The starting design was a helical minibinder of 84 residues, modelled against thiamine phosphate synthase from an Acidobacteriota bacterium. All structures and binding outcomes described here were computed, and none was measured.

Target sequence: MEESQDWESRTWFWEVGKLRIFATISERRNLTAPFWYGISARSFFPGLDPFQYLEALFRTNAQIIQWREKDLPAEVLRPLVRFGSERAVETGKIFLINSATWAALLESADGVHLTSTGSVTEAVRARRQSGRGEFLIGKSVHSVDEAIGAAAEGADYLLLGPVFDPLSKERQMAPIGVDALRSAVQQLQVPIFALGGIDRTNAELVLETGVAGVAGISWVKEEIEARMR

Starting design: MTKEELKKELKETFEELKELKKELSELKEDEDIKMSKKLIDYLMEEDIEDISDKHLKALSDTKRNAENIRDNAKKFIKERKKEE

Here is the predicted structure of the unmutated complex.
């Protein structure tokens, strides 16, 4: 068991390729930690069509944008993803699509973000067969054990939460706390983004754990509301 | 490249992908063969004639994706045939 840990086997090809995707993209885009990761919730803006809302997201201070909307048919989603991917190139932001791996791959998004039930191994297979070398695969996880598993399956980054009690959720998971963030950062080589109940009063505490950044819906929503005035 | 040149090359690549999908279907199916066929199907749902002039970059991106999928499928088929 110890013999399989020698430096030659640990530096094998898949470690080299895997470890650099997030850093490669963020460095090329001149994005630096801590990263502000915005997640869409278009139901808060019923007066905006999906293109208008996505444009509004790109105008916020978010450096990473996840399009997380489950109600769009493919004939709307595909051109929308293409539009967002063009905006990502123009703004230098990272653009990710929730769950729809094929749309993300083929409409040139920077990656896919998988829900806790999504298969990292299937997304890795899709990326490999598509020939895209720089395509992020992220996953939502709710414990350090889940984080370890998702990283082992090939996730390039993780959203880990909820860190604190969410303010406005109809169903709540138990919060995992900042100690879980600290533990995941210490054990894992992939970027960890904190999610859930994070605002201006606790963000510094969260960042002190060593996470790569903070993800959220509410602060992005508030920023859009302020800009619409 | 011009929009018409990109469209022509993309149409040629789509014809290659159709033939490669037939070859993939003749091999013993596994998860990698399933995924390759799904990627080809998803890519080819795009109607090349509907892409407007304002989407020149989209045509270029689609052409690159199609070429990558074609090249990977060719490599994959070659590897599977060597197993026989």
């Amino acid at each position: 068991m110890e013999e399989s840990q020698d430096w030659e086997s640990r530096t094998w090809f898949w470690e080299v390729g895997k470890l650099r995707i997030f850093a490669t993209i963020s460095e090329r885009r001149n994005l630096t930690a801590p990263f502000w990761y915005g997640i869409s919730a278009r139901s808060f803006f019923p007066g905006l069509d999906p293109f208008q809302y996505l444009e509004a997201l790109f105008r916020t201070n978010a450096q990473i944008i996840q399009w997380r909307e489950k109600d769009l048919p493919a004939e709307v989603l595909r051109p929308l993803v293409r539009f967002g991917s063009e905006r990502a190139v123009e703004t230098g932001k990272i653009f990710l699509i929730n769950s729809a791996t094929w749309a993300a791959l083929l409409e040139s998004a920077d990656g896919v973000h998988l829900t806790s039930t999504g298969s990292v191994t299937e997304a890795v297979r899709a990326r490999r067969q598509s020939g895209r070398g720089e395509f992020l695969i992220g996953k939502s996880v709710h414990s350090v054990d889940e984080a370890i598993g998702a990283a082992a399956e090939g996730a390039d980054y993780l959203l880990l939460g909820p860190v604190f009690d969410p303010l406005s959720k109809e169903r709540q998971m138990a919060p995992i706390g900042v100690d879980a963030l600290r533990s995941a950062v210490q054990q894992l080589q992939v970027p960890i983004f904190a999610l859930g109940g994070i605002d201006r009063t606790n963000a510094e505490l969260v960042l002190e754990t060593g996470v790569a950044g903070v993800a959220g819906i509410s602060w992005v929503k508030e920023e859009i509301e302020a800009r619409m005035r | 490249m011009t929009k018409e040149e990109l469209k022509k090359e993309l149409k040629e690549t789509f014809e290659e992908l159709k033939e490669l999908k037939k070859e993939l279907s003749e091999l013993k199916e596994d998860e990698d063969i399933k995924m390759s066929k799904k990627l080809i199907d998803y890519l080819m749902e795009e109607d090349i004639e509907d892409i407007s002039d304002k989407h020149l970059k989209a045509l270029s991106d689609t052409k690159r994706n199609a070429e990558n999928i074609r090249d990977n499928a060719k490599k994959f088929i070659k590897e599977r045939k060597k197993e026989e």

The binder sat on a mostly helical surface, using its second and fourth helices. On helix 2, M35, L39, Y42 and L43 covered a patch that included target W102, L106, A126 and Q129. On either side, acidic residues formed salt bridges: binder D32 with target R125 and R128, and binder E45 and E46 with target R78, with E46 also reaching R82. On helix 4, N65 and N72 hydrogen-bonded to the target backbone, and I69 rested against target S130.

## Design 1: L39→Q

The helix 2 mutation L39→Q ranked far worse than the start. Leucine had lain against target W102, Q129 and S130, whereas the glutamine variant could not be placed reliably. A polar amide was probably a poor substitute in this nonpolar contact, and L39 stayed.

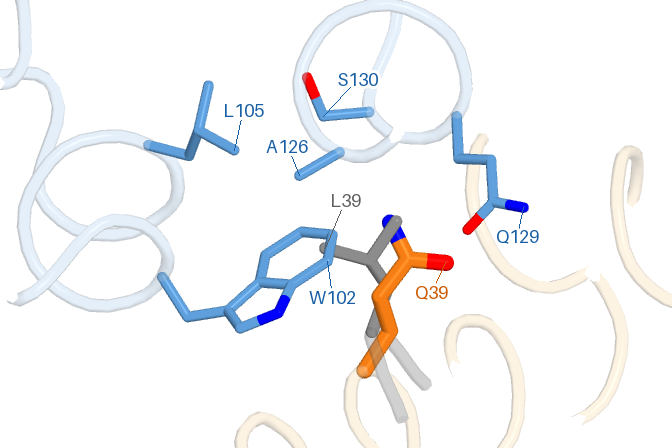
Binder L39→Q, with the old side chain in gray, the new one in orange, and target W102, L105, A126, Q129 and S130 in blue. Only one of the repeated predictions is pictured each time, with dashes for its possible hydrogen bonds; some don't hold up in repeat predictions, and the text doesn't count them.

## Design 2: Y42→L

With Y42→L, also on helix 2, the design scored above the start and became the running best. Leucine kept the backbone hydrogen bond to target R78 and the contacts with target W102 and L106, giving up only tyrosine's packing against R78. A smaller hydrophobic side chain may have fitted this patch more comfortably.

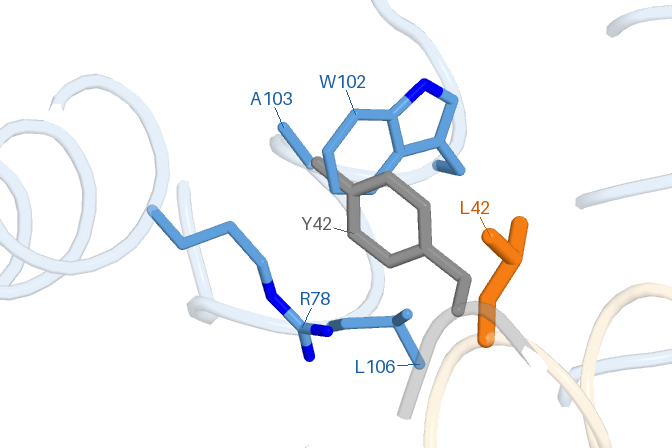
Binder Y42→L beside target R78, W102, A103 and L106.

## Design 3: D32→S

D32→S was predicted to stabilize the complex and was carried forward with L42. This helix 2 aspartate had formed salt bridges with target R125 and R128, while serine only grazed R125 and Q129. Elsewhere, binder F76 gained a contact with target Q129. That packing, or the removal of a side chain poorly suited to helices, may have outweighed the lost charge pairs.

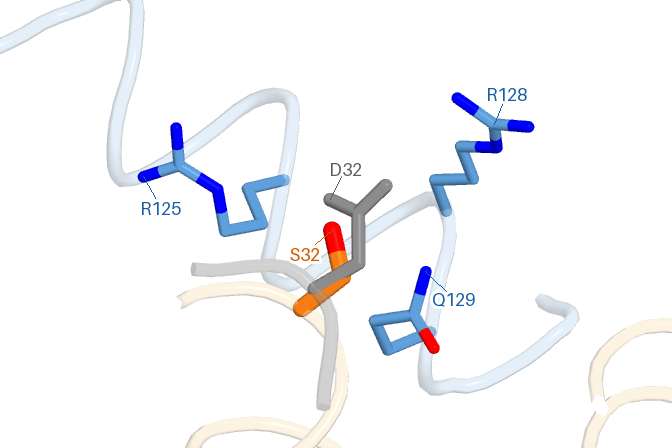
Binder D32→S with target R125, R128 and Q129.

## Design 4: L42→Q

L42→Q scored far below the running best. Glutamine merely brushed target R78 and L106, without leucine's backbone hydrogen bond or its contact with target W102. Binder E45 also lost its salt bridge to R78, and binder N72 its packing against target Q129. Since tyrosine and leucine both fared better, the position appeared to need a hydrophobic surface.

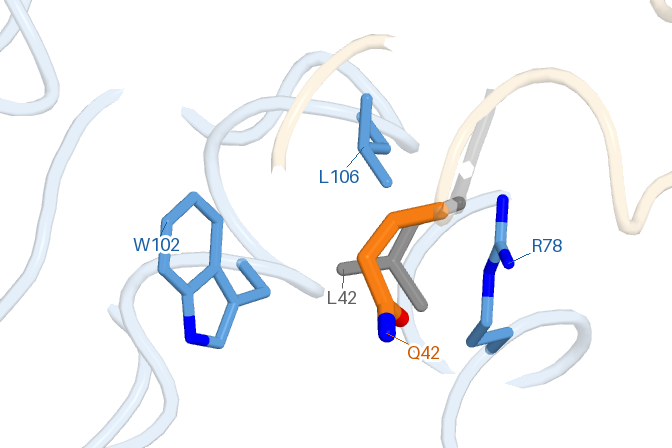
Binder L42→Q near target R78, W102 and L106.

## Design 5: S36→N

On helix 2, S36→N was expected to reduce affinity sharply. Serine had made only marginal contact with target Q129, and the asparagine variant yielded no dependable binding arrangement. Space may have been tight, though the contacts did not establish a cause.

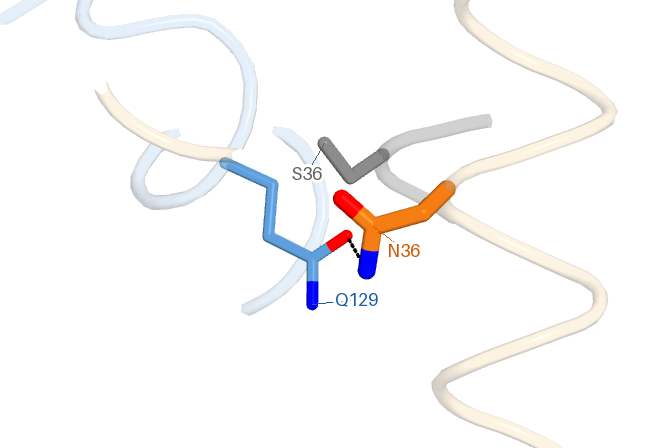
Binder S36→N next to target Q129.

## Design 6: D61→F

The helix 4 mutation D61→F was predicted to destabilize the complex greatly. Aspartate had scarcely reached target S108, whereas phenylalanine lay against both E86 and S108. Binder M35, K38 and L39 gained contacts with target W102, but binder K57 and N72 lost their packing against target V89 and Q129, respectively. The ring may have suited its polar neighbours poorly and shifted the helix.

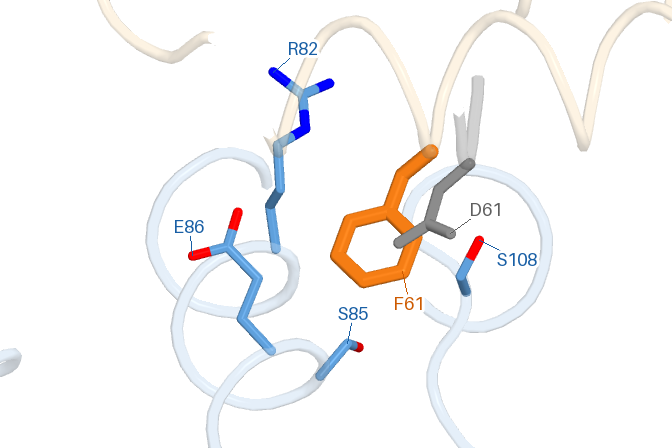
Binder D61→F with target R82, S85, E86 and S108.

## Design 7: I69→Q

The design carrying I69→Q ranked far worse than the running best. Isoleucine had set helix 4 against target S130, and with glutamine the binder's placement became uncertain. This suggested that compact nonpolar packing mattered here, even opposite a polar residue.

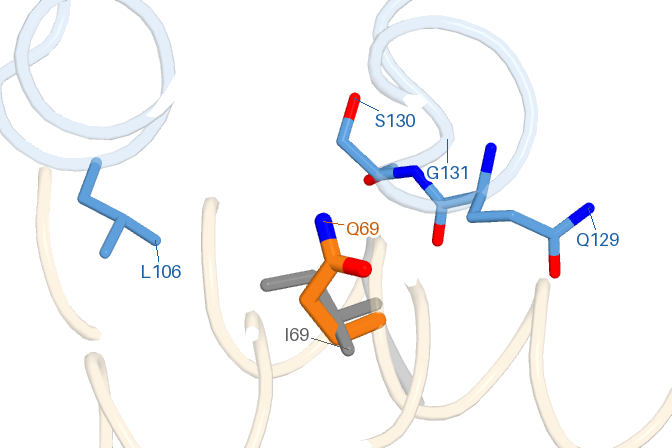
Binder I69→Q, overlaid on the earlier design's pose, with target L106, Q129, S130 and G131.

## Design 8: S36→L

A large drop in affinity was predicted for S36→L. Leucine made fuller contact with target Q129 than serine had, but packing disappeared between binder E31 and target R125, binder E46 and target R78, and binder N72 and target G131. With both asparagine and leucine disfavoured, size seemed a likelier problem than polarity.

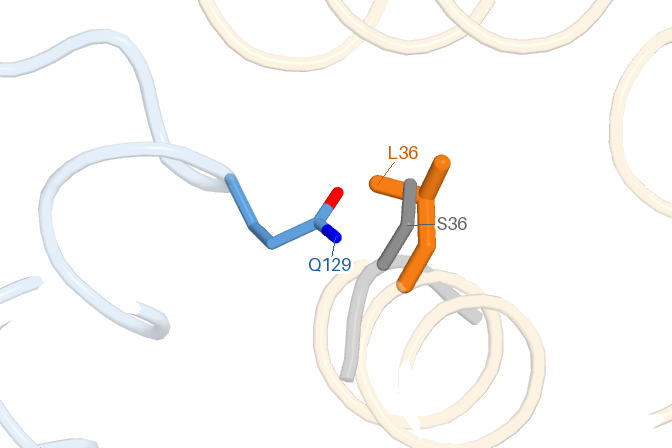
Binder S36→L beside target Q129.

## Design 9: E46→S

E46→S, in the loop after helix 2, scored far above the running best and was kept alongside L42 and S32. Glutamate had formed salt bridges with target R78 and R82, but also sat near the negative charge of target E107. Serine hydrogen-bonded to R78 instead, and binder I51 came to rest on R82. Binder E45 lost its salt bridge to R78, and binder L42 its contact with target L106. Relief of charge repulsion, together with the new packing, plausibly outweighed those losses.

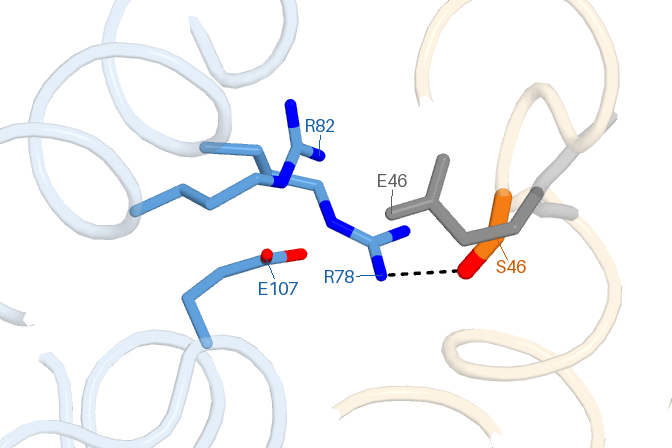
Binder E46→S among target R78, R82 and E107.

## Design 10: D61→L

Against the new running best, D61→L ranked far worse. Where aspartate had only skimmed target S108, leucine contacted S85, V89 and S108 and made a backbone hydrogen bond to S108. Helix 2 gained contacts with target W102 and Q129, but on helix 4, N68 lost its packing against target G131, as did N72 and F76 against Q129. As with phenylalanine, a hydrophobic residue here seemed to unsettle the helix farther along.

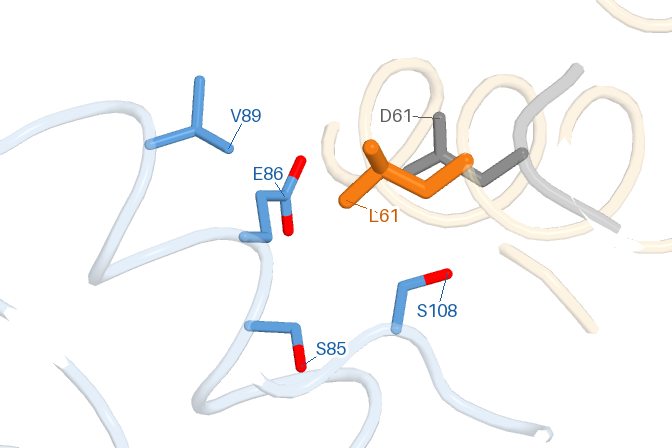
Binder D61→L near target S85, E86, V89 and S108.

## Design 11: N65→R

N65→R was predicted to leave the complex much less stable. From helix 4, asparagine had hydrogen-bonded to target S108 and the backbone of target L106. The arginine variant gave no trustworthy pose, probably because its long, charged side chain could not reproduce those short-range bonds.

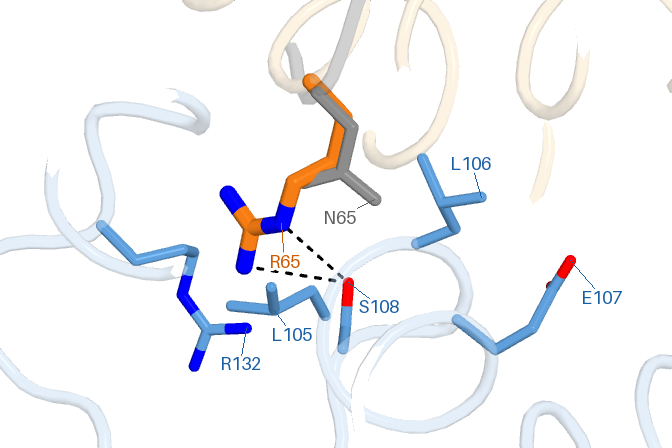
Binder N65→R with target L105, L106, E107, S108 and R132.

## Design 12: E31→R

The charge reversal E31→R on helix 2 scored far below the running best. Both side chains lay against target R125, but arginine brought a second positive charge close to it. Repulsion was the likely cost.

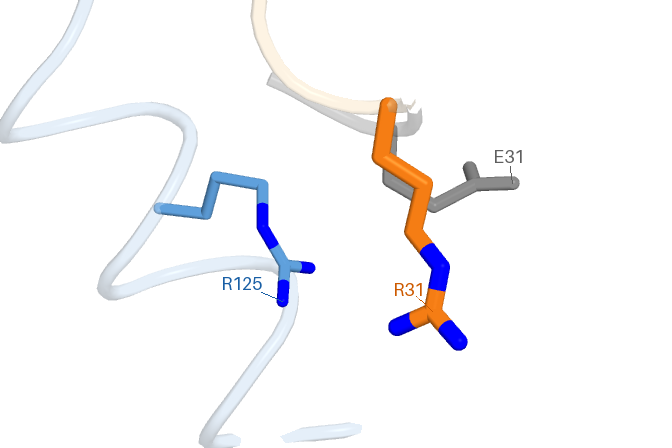
Binder E31→R next to target R125.

## Design 13: M35→I

M35→I, on helix 2, was expected to reduce affinity greatly. Isoleucine retained methionine's contacts with target R125, A126 and Q129 and added W102. Binder K38 and L39 also reached W102, and binder S36 gained a hydrogen bond to Q129. These gains did not explain the result, although a rigid, branched side chain may have fitted less well than flexible methionine.

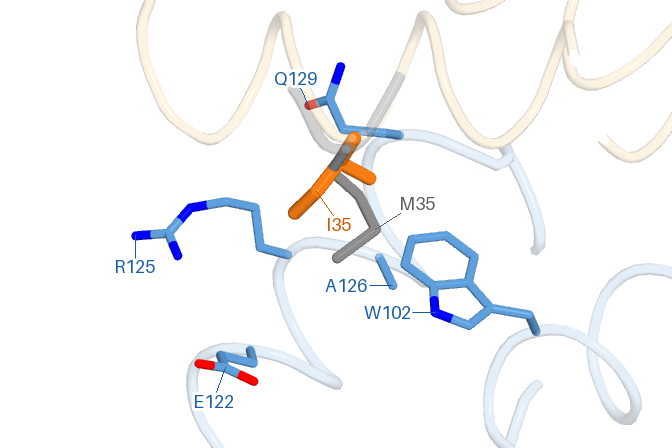
Binder M35→I among target W102, E122, R125, A126 and Q129.

## Design 14: L39→F

With L39→F, the design ranked far worse than the running best. Leucine had contacted target Q129 and S130; phenylalanine kept Q129, left S130, and reached target W102, L105 and A126. Meanwhile, binder N72 and F76 lost their packing against target G131 and Q129, respectively. The ring may have displaced helix 4, and together with the glutamine result this pointed to a need for moderate size as well as nonpolar character.

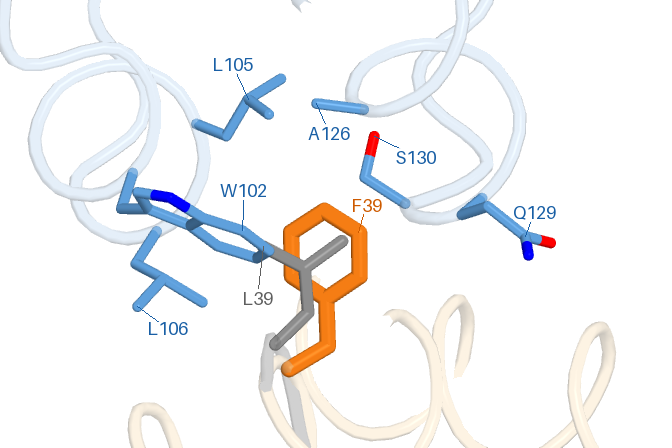
Binder L39→F with target W102, L105, L106, A126, Q129 and S130.

## Design 15: S32→E

S32→E scored about level with the running best, so serine stayed. Glutamate restored the salt bridges to target R125 and R128, lay along R125 and hydrogen-bonded to target Q129. Binder S36 and N72 also gained interactions with Q129, while binder F76 lost its contact there. The exchange appeared roughly even, suggesting that aspartate's earlier disadvantage lay in its shorter reach or weaker helix preference more than in its charge.

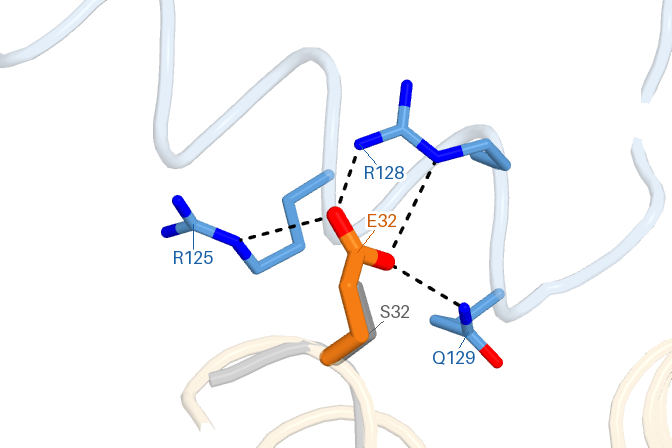
Binder S32→E beside target R125, R128 and Q129.

## The overall best and what the predictions favoured

Design 9, carrying D32→S, Y42→L and E46→S, was the best of the series and ranked far better than the start.

Final sequence: MTKEELKKELKETFEELKELKKELSELKEDESIKMSKKLIDLLMESDIEDISDKHLKALSDTKRNAENIRDNAKKFIKERKKEE

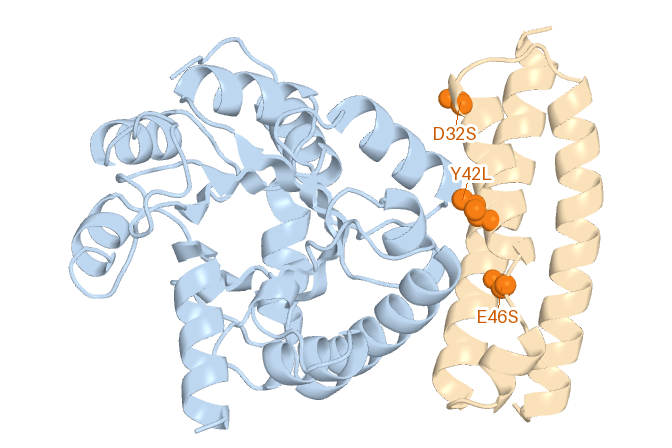
The final complex, with the target in pale blue, the binder in pale orange and the side chains that differ from the start as orange spheres.

The predictions favoured a hydrophobic face on binder helix 2: flexible M35 against target R125, A126 and Q129, with leucines at 39 against target Q129 and S130, at 42 against target W102, and at 43, which was never varied, against target L106. On helix 4 they favoured the short amide of N65, bonded to target L106 and S108, and nonpolar I69 against target S130. Binder N72 and F76 extended the interface around target Q129, and several poorly ranked designs lost some of their packing.

At the edges, the models preferred a small neutral residue at binder position 46, near target R78 and E107, and serine at binder position 36. They accepted serine or glutamate at binder position 32, so salt bridges there appeared optional. They disfavoured a positive charge facing target R125 and, on the binder, glutamine at 39, 42 or 69, aromatic rings at 39 or 42, isoleucine at 35, larger side chains at 36, arginine at 65 and bulky hydrophobic replacements for D61. Extra contacts at a mutated position often accompanied a worse prediction, especially when helix 4 lost packing elsewhere.